User: The target is a DUF1905 domain-containing protein from Paenibacillaceae.
Target sequence: MKIYRYKAEILKHDSMDAAYVTFPYSVEEEFSTKGQVKVKAIFDNTVEYRGSLANMGIGYHCLGITKKIRELIGKQPGDEISVEIQADNEPRIVDIPSDLEIQLQSHELTEVFSRLSYTKRKEYVEAVTSAKKPETRNNRITKVINDLK
The starting binder is an antibody Fv, its heavy chain marked H: and its light chain L:, each numbered sequentially.
Starting VH and VL: VH: DVQLQESGPSLVKPSQTLSLTCSVTGDPINLKAWSWIRKFPGNRLEYMGYVFLLGFTNYNPSLKSRISITRDTSKNQYYLDLNSVTTEDTATYYCANGAYDYWGQGTLVTVSA VL: DIVLTQSPATLSVTPGNSVSLSCRASQSMGRLIHWYQQKSHESPRLLIKFVKTRESGIPSRFSGSGSGTDFTLSINSVETEDFGMYFCQQGQSKKFTFGGGTKLEIK

Here is the predicted structure of the unmutated complex.
Amino acid sequence: MKIYRYKAEILKHDSMDAAYVTFPYSVEEEFSTKGQVKVKAIFDNTVEYRGSLANMGIGYHCLGITKKIRELIGKQPGDEISVEIQADNEPRIVDIPSDLEIQLQSHELTEVFSRLSYTKRKEYVEAVTSAKKPETRNNRITKVINDLK
Amino acid sequence: DVQLQESGPSLVKPSQTLSLTCSVTGDPINLKAWSWIRKFPGNRLEYMGYVFLLGFTNYNPSLKSRISITRDTSKNQYYLDLNSVTTEDTATYYCANGAYDYWGQGTLVTVSA
Amino acid sequence: DIVLTQSPATLSVTPGNSVSLSCRASQSMGRLIHWYQQKSHESPRLLIKFVKTRESGIPSRFSGSGSGTDFTLSINSVETEDFGMYFCQQGQSKKFTFGGGTKLEIK
């Protein structure tokens, strides 16, 4: 299993409450997919985290970093961290669409969502992905966020 | 095939707001990132910002106090508003997708009294 | 802020010869360095992403290399269609800075 080690700046979108680091490799080349990749990460050689490389639609993938994790490593947007990443072979995978993942990250609900049962995670994701209109999809994402707060 | 086309005024007076539209065909805009880039006289390129999922944005910090990028998914369009322009904002304005593999043809906007 | 300095500003070349275009970063960089071509009266075109990965449809005479602070776009056997501006760009910071460009022109 390949392990990726690099330094990255902690970044934050202007209109989002969550931070992230960019994955500095082509996920398509490394993993033969354009979608998200489940990963295990170690930040600053000390703090373990399980998350996903999410496609940002800007030419690369990013790994979200929750406020709790930033507090454990003692760093914030603008700071540099050491990142170690490898693929995570998680059983019973539910693929989270990028827009739902971003909202979960921005409200720091990614861990809460991950602790839900497989069935409940699948139900939430399917409620979002089955929406045909953007407005309906956004409303369903908002409902997921509110349910988990 | 994805196509992007800029539209808007070619002349704007100083202190006014520059407003441009990018019309996208061949791909729905709602689940992807969409950017504005400009090229100044003298061939310098500048990233301005993008709009992303659910209307989230990222702006070049040098423009953050003056820029707004919004979208209308029902029209498959996204927009640039740049407030309080000066002659230094004279440039060719491009829309592009987030990965920069599709660009509009560009529109020259001159800021002049 | 990351500053990308491209050199030379102008490069005159006879078609058939090979050239190298330099992009130097003000700090050590990862792999989020990309190269664009812009011909007269055209929009920019992405050539190379992640230092060395050619975009689909880009001829094999274009290649990228480098690490740290120094990155290079190489064009083997320049063709007449290659004349124009070349820009590097970084995706590591939110500013997504472009270099100042190199003009490739006929000698």
Every structure and outcome discussed here is a model's prediction, and none has been tested at the bench. The first variant makes two swaps in CDR-H1, H:L31→R and H:A33→Y. How does it fare?

Advisor: It comes out far behind the parent in the prediction, so the starting design stays the parent. There, H:L31 rests against the target's R137, and the small H:A33 only grazes M56, G57 and I58. With both swaps made, the model can't place either new side chain with confidence. One likely problem is charge, since an arginine at 31 would put a second positive group near R137. The added bulk at 33 may also hurt, but the pair was tried together, so the blame can't be divided.

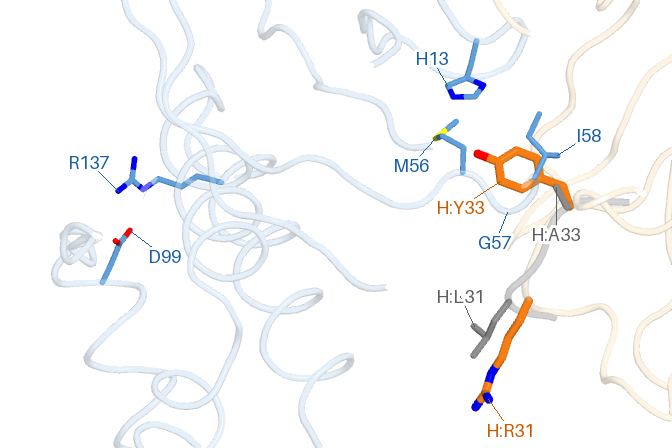
Old side chains in gray and new ones in orange for H:L31→R and H:A33→Y, with target residues including M56, I58 and R137 in blue. Each close-up shows one of several predicted models, with close polar atoms joined by dashes; the discussion ignores those that don't recur across predictions.

User: Next is a single swap in CDR-H2, H:F56→Y. What does adding a hydroxyl to that ring do?

Advisor: The variant comes out about level with the parent in the prediction, and the swap is not kept. H:F56 packs against S15 and M16 in a target loop, and also against I102. The tyrosine keeps the first two and loses I102. On the light chain, L:H34 now hydrogen-bonds to Y60 and packs on it, while the backbone hydrogen bond from L:G91 to Y60 disappears. The even result probably reflects how alike the two rings are in size and aromatic character.

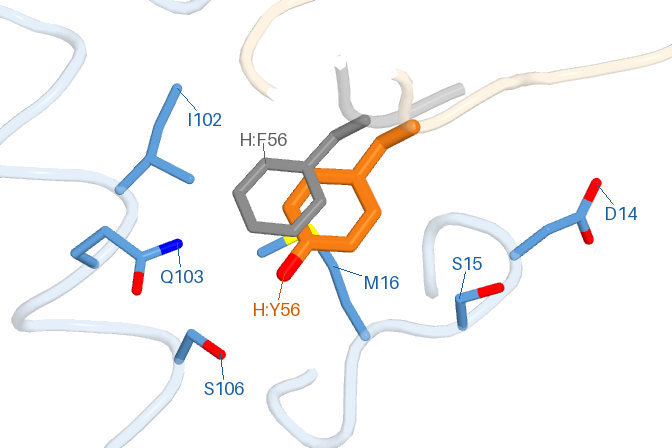
The swap H:F56→Y beside target residues including S15, M16 and I102.

User: Now the light chain. L:R31→Q, in CDR-L1, trades a long charged side chain for a shorter neutral one. Better or worse?

Advisor: Neither, as the two designs come out roughly even in the prediction and the parent keeps its arginine. The side chain of L:R31 hydrogen-bonds to the backbone of P24 and packs on P24 and Y25. Glutamine holds only the packing on Y25. The contacts around Y60 shift too, with L:H34 gaining a hydrogen bond and L:G91 losing its own. Losing the arginine's hydrogen bond seems to cost little here, perhaps because those changes offset it.

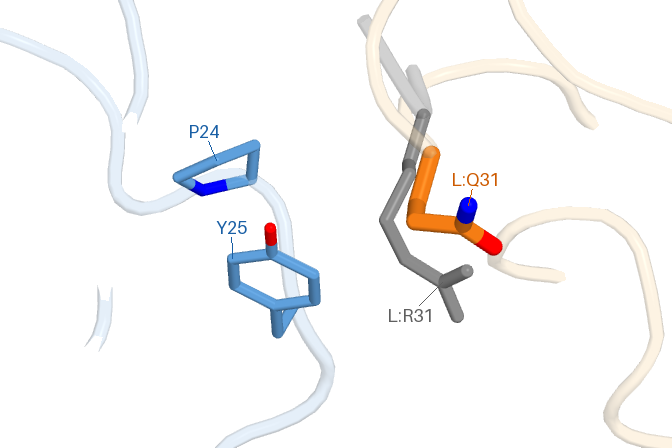
The swap L:R31→Q beside target residues P24 and Y25.

User: What about L:Q92→F in CDR-L3, a polar side chain exchanged for a large aromatic one?

Advisor: This variant comes out far ahead in the prediction and becomes the parent, so F92 is carried forward. L:Q92 makes only slight contact with L11. The phenylalanine packs on Y6, A8 and T22, which lie in the target's strands, and on P24 in a neighboring loop. The backbones of L:R31 and L:L32 also each gain a hydrogen bond with the backbone of P24, although L:L32 no longer packs on T22. The likely reason is that a greasy ring suits this largely nonpolar patch better than an amide does.

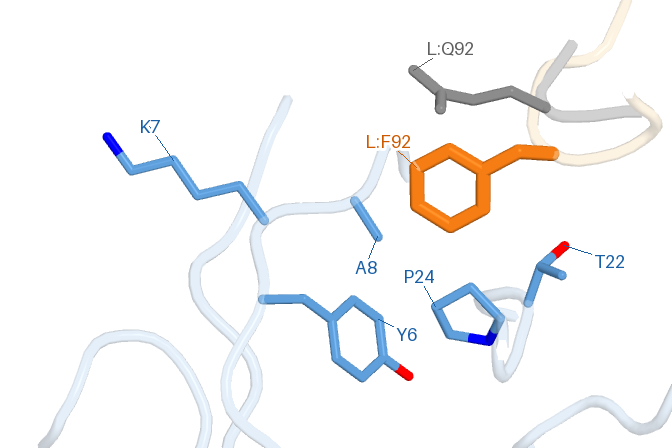
The swap L:Q92→F beside target residues Y6, K7, A8, T22 and P24.

User: With F92 in place, take H:G98→I in the short CDR-H3. Does a branched side chain help there?

Advisor: No, the variant comes out far behind in the prediction, and H:G98 stays. The glycine lies lightly against G57, I58 and G59. The isoleucine settles into no lasting contact with the target, and the damage spreads: H:Y50 loses its hydrogen bond and packing with H13, and H:F52 also loses H13. H:A33 picks up I58 in exchange. A plausible reading is that the added bulk pushes the heavy chain out of its earlier position.

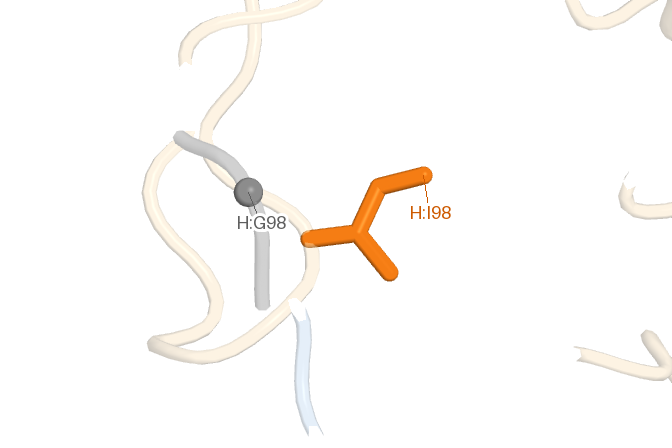
The swap H:G98→I, with the old binder laid onto the new pose and no target residue close enough to be drawn.

User: The next variant has one swap on each chain, H:F56→I and L:R31→W. How does that pair do?

Advisor: It comes out far behind in the prediction, and neither swap is kept. In the parent, H:F56 packs on S15 and M16, while L:R31 packs on Y25 and shares a backbone hydrogen bond with P24. Neither replacement gets a reliable placement from the model. Isoleucine lacks the flat ring that phenylalanine and tyrosine both offer at 56, and tryptophan is bulky for 31. Either could be at fault, and this variant can't say which.

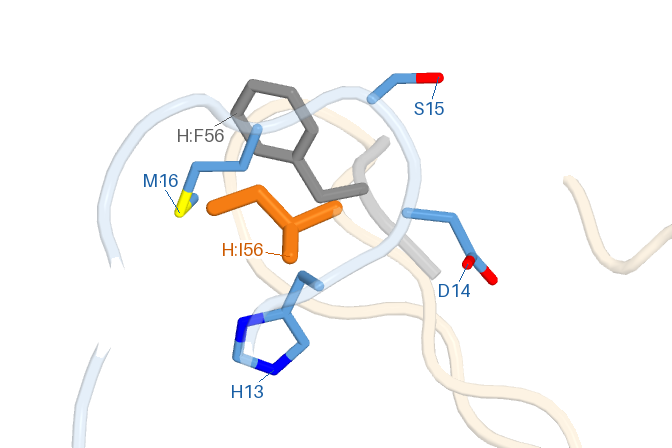
The swap H:F56→I, with the variant laid onto the earlier design's pose, beside target residues H13, D14, S15 and M16.

User: L:G91→S, in CDR-L3, adds just a small hydroxymethyl group. Is that tolerated?

Advisor: Not well, because the variant comes out behind in the prediction and the glycine stays. The backbone of L:G91 hydrogen-bonds to Y60. Serine packs on Y60 but loses that bond. Nearby, L:L32 gives up its backbone hydrogen bond with P24, and L:F92 no longer reaches Y6. Even a small side chain may be enough to shift this loop.

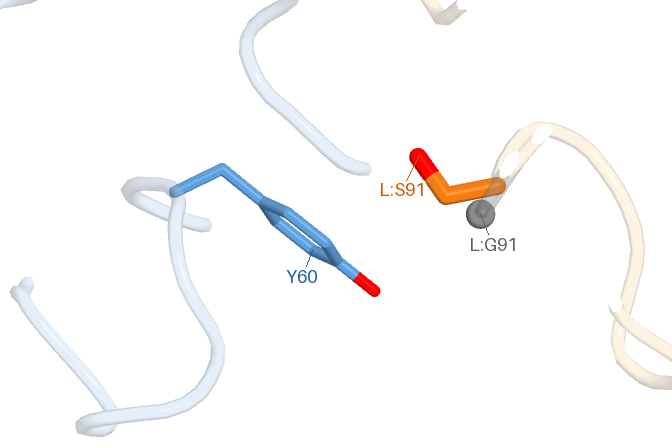
The swap L:G91→S beside target residue Y60, with the old binder laid onto the new pose.

User: And L:F50→H, in CDR-L2, which swaps phenylalanine for a smaller, more polar ring?

Advisor: That comes out far behind in the prediction, so F50 remains. The phenylalanine packs on Y25, S26 and Y60. Histidine keeps S26 and gains a hydrogen bond from its side chain to the backbone of G59, but both tyrosines are lost, as is the backbone hydrogen bond between L:L32 and P24. The new polar contact apparently doesn't repay the lost hydrophobic packing.

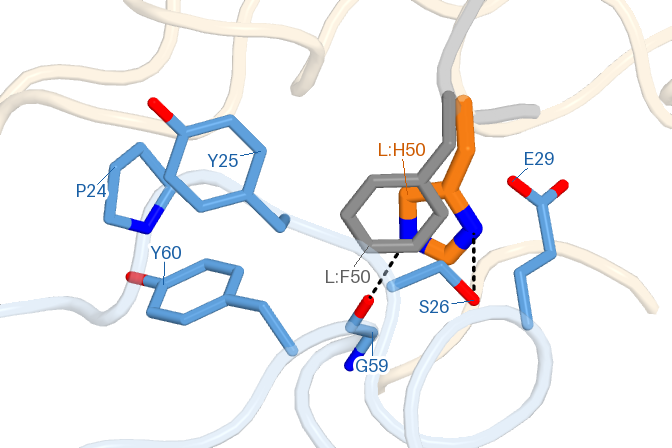
The swap L:F50→H beside target residues including Y25, S26, G59 and Y60.

User: Back to CDR-H2 for two swaps at once, H:Y50→P and H:F52→Y. What happens?

Advisor: The pair comes out far behind in the prediction, and the parent is unchanged. H:Y50 hydrogen-bonds to H13 and packs on H13 and I58, whereas the proline retains only I58. H:F52 packs on H13 and M56, and its tyrosine replacement trades H13 for I58. The backbone bond from L:G91 to Y60 goes as well. Proline has no hydroxyl to replace tyrosine's, which may explain part of the drop, though the share due to 52 is unknown.

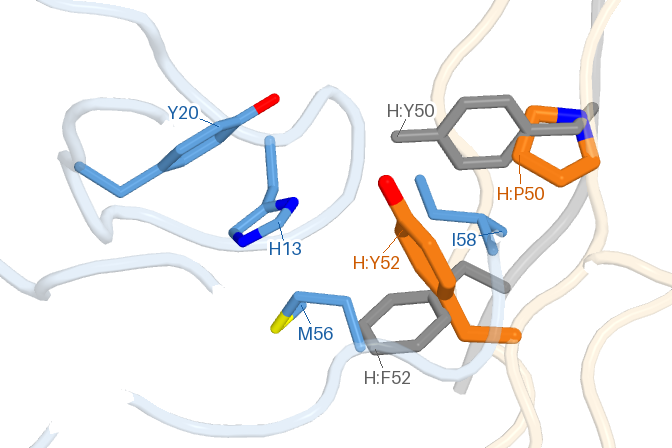
The swaps H:Y50→P and H:F52→Y beside target residues H13, Y20, M56 and I58.

User: L:R31→Q comes up again, this time on the parent that carries F92. Is the outcome the same?

Advisor: This time it comes out ahead in the prediction, and Q31 joins F92 in the parent. Arginine and glutamine show the same contacts here, a backbone hydrogen bond with P24 and packing on Y25. The contacts therefore don't explain the gain. What can be said is that the same swap was about neutral before F92 arrived, so its predicted value depends on the surrounding design.

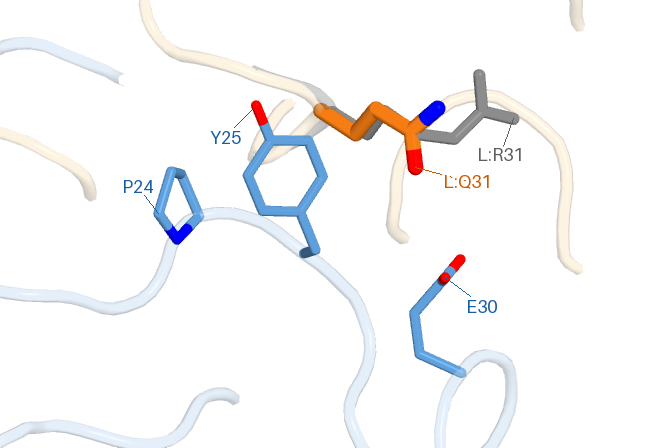
The swap L:R31→Q beside target residues P24, Y25 and E30.

User: What does L:I33→L do, two positions along in CDR-L1?

Advisor: Almost nothing, with the variant level with the parent in the prediction and the isoleucine retained. Neither side chain has a steady contact with the target. The two are also the same size and equally greasy, which fits the lack of change.

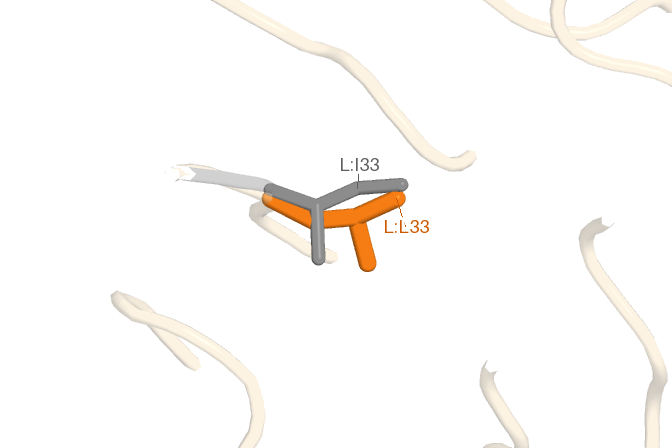
The swap L:I33→L, with no target residue close enough to be drawn.

User: Now a heavy-chain pair, H:N30→S in CDR-H1 with H:F52→L in CDR-H2. Ahead or behind?

Advisor: Ahead in the prediction, so both S30 and L52 are carried forward. Position 30 has no steady target contact before or after. At 52, phenylalanine packs on H13 and M56, while leucine keeps only H13. On paper that is a loss, so the contacts leave the improvement unexplained, and nothing here shows which swap is responsible.

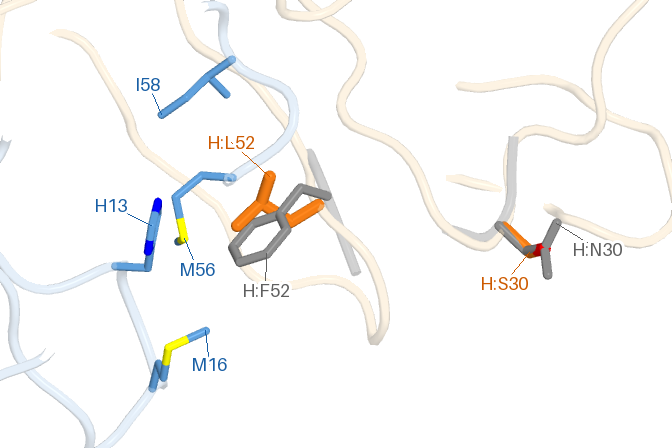
The swaps H:N30→S and H:F52→L beside target residues H13, M16, M56 and I58.

User: Suppose L:F50→H is combined with L:M29→Y in CDR-L1. Does the company change anything?

Advisor: The double variant still comes out far behind in the prediction, and neither swap is kept. L:F50 again starts out packed on Y25, S26 and Y60, and L:M29 just brushes P24. Both new side chains are left without a trustworthy position. Histidine at 50 already did badly alone, probably for want of hydrophobic surface, so it could account for this result. The effect of Y29 itself stays unknown.

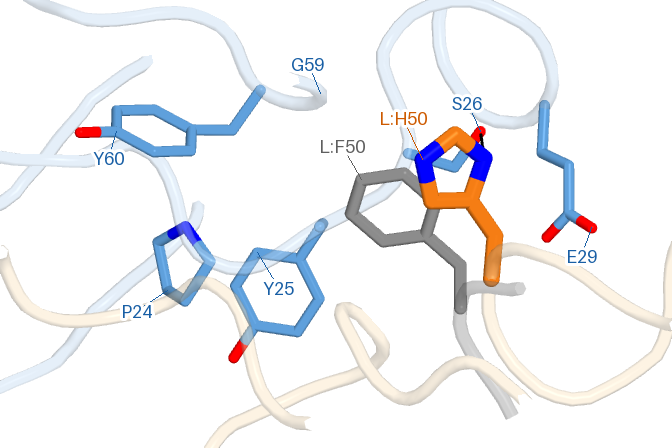
The swap L:F50→H beside target residues including Y25, S26, G59 and Y60.

User: L:L32→N puts a polar side chain in the middle of CDR-L1. What is the effect?

Advisor: The variant comes out behind in the prediction, and L32 stays. Leucine packs on P24 and Y60 and shares a backbone hydrogen bond with P24. Asparagine preserves everything except the packing on Y60, and L:F50 gains contact with P24. A polar amide is probably a poorer partner for the tyrosine ring than leucine is.

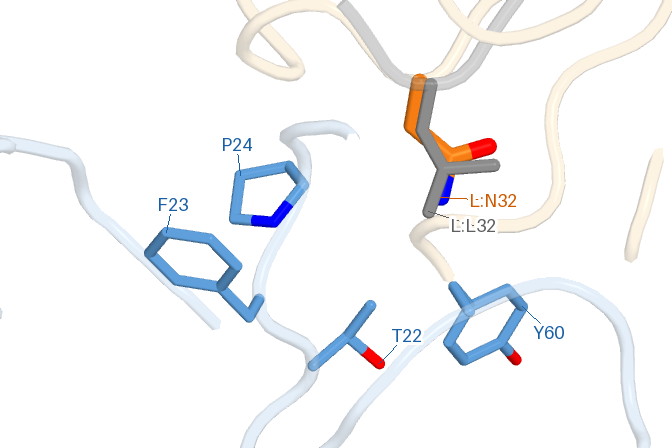
The swap L:L32→N beside target residues T22, F23, P24 and Y60.

User: Two light-chain glycines change together next, L:G30→V and L:G91→L. How does that turn out?

Advisor: About even with the parent in the prediction, so both glycines are retained. V30 packs on P24 and Y25, which G30 only skims. L91 packs on Y60 but loses the glycine's backbone hydrogen bond to it, and L:L32 loses its backbone bond with P24. L:F50 adds P24. The extra hydrophobic contact may roughly balance the lost hydrogen bonds, though the two swaps can't be judged separately.

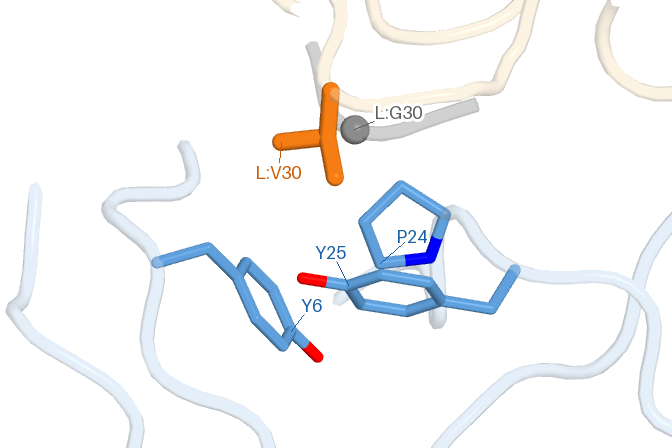
The swap L:G30→V beside target residues Y6, P24 and Y25.

User: H:N58→R would bring a long, positively charged side chain into CDR-H2. Does it pay off?

Advisor: It doesn't, and the variant comes out behind in the prediction. H:N58 barely meets H13. The arginine gains a hydrogen bond to Y20, the backbone of H:Y59 gains one to D14, and L:K94 packs on L11. Against that, H:Y50 loses both its hydrogen bond and its packing with H13, and H:F56 loses S15. The large side chain may be displacing its neighbors, at a higher cost than the new bonds repay.

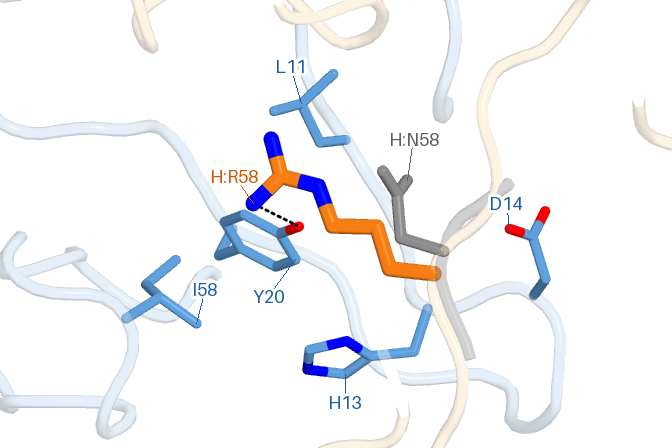
The swap H:N58→R beside target residues L11, H13, D14, Y20 and I58.

User: And H:Y50→S together with L:T53→R, one in each chain's second CDR?

Advisor: That comes out far behind in the prediction, and the parent stands. Serine at 50 keeps none of tyrosine's contacts with H13 and I58. H:L52 also loses H13, and H:F56 loses S15. On the light chain, T53 gives up its hydrogen bond to E29, while R53 forms a salt bridge with E28 and a hydrogen bond to S26. Arginine suits an acidic patch on charge alone, so the loss of the tyrosine is the likelier culprit, but the pairing leaves that unproven.

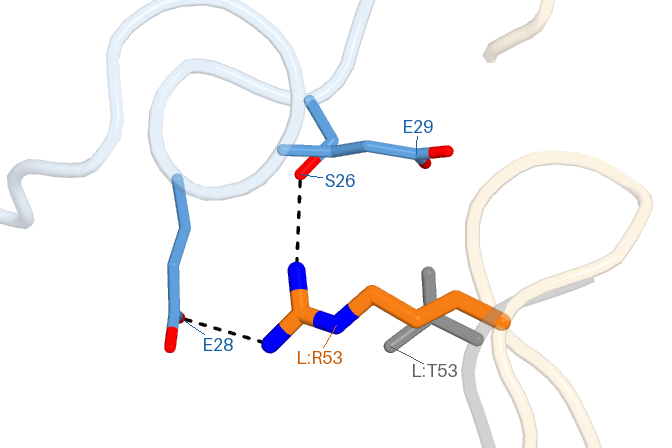
The swap L:T53→R beside target residues S26, E28 and E29.

User: Which design is the overall best, and what does it carry?

Advisor: It is the parent that has just held its place, with H:N30→S, H:F52→L, L:R31→Q and L:Q92→F. It comes out far ahead of the starting design in the prediction.
Final VH and VL: VH: DVQLQESGPSLVKPSQTLSLTCSVTGDPISLKAWSWIRKFPGNRLEYMGYVLLLGFTNYNPSLKSRISITRDTSKNQYYLDLNSVTTEDTATYYCANGAYDYWGQGTLVTVSA VL: DIVLTQSPATLSVTPGNSVSLSCRASQSMGQLIHWYQQKSHESPRLLIKFVKTRESGIPSRFSGSGSGTDFTLSINSVETEDFGMYFCQQGFSKKFTFGGGTKLEIK

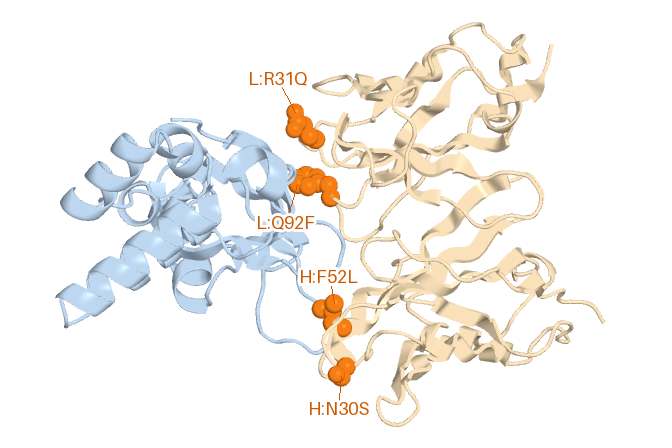
The whole final complex, with the target in pale blue, the binder in pale orange and the side chains that differ from the start as orange spheres.

User: So what does this target want from a binder?

Advisor: The predictions favor a greasy light-chain surface over the target's strands and the loops holding P24, Y25 and Y60. L:92 wants a large aromatic, the clearest single gain. L:50 wants phenylalanine, since histidine fails even alone. L:32 does better with leucine than with asparagine. At L:31 glutamine is favored once F92 is present, while tryptophan is doubtful, having been tried only in a pair.

On the heavy chain, H:Y50 looks valuable for its hydrogen bond and packing with H13. Both variants that replaced it fell far behind, though each carried a second swap. H:56 accepts phenylalanine or tyrosine, with isoleucine suspect. Leucine at H:52 is favored only as part of a pair with S30.

Bulk near the glycines deserves caution. Isoleucine at H:98 is strongly disfavored, and serine at L:91 is disfavored too, although leucine there broke even alongside V30. Arginine is a poor choice at H:58 and a risky one at H:31, where R137 is close by. New polar contacts, the predictions suggest, rarely make up for losing the packing on Y25 and Y60 or the hold on H13.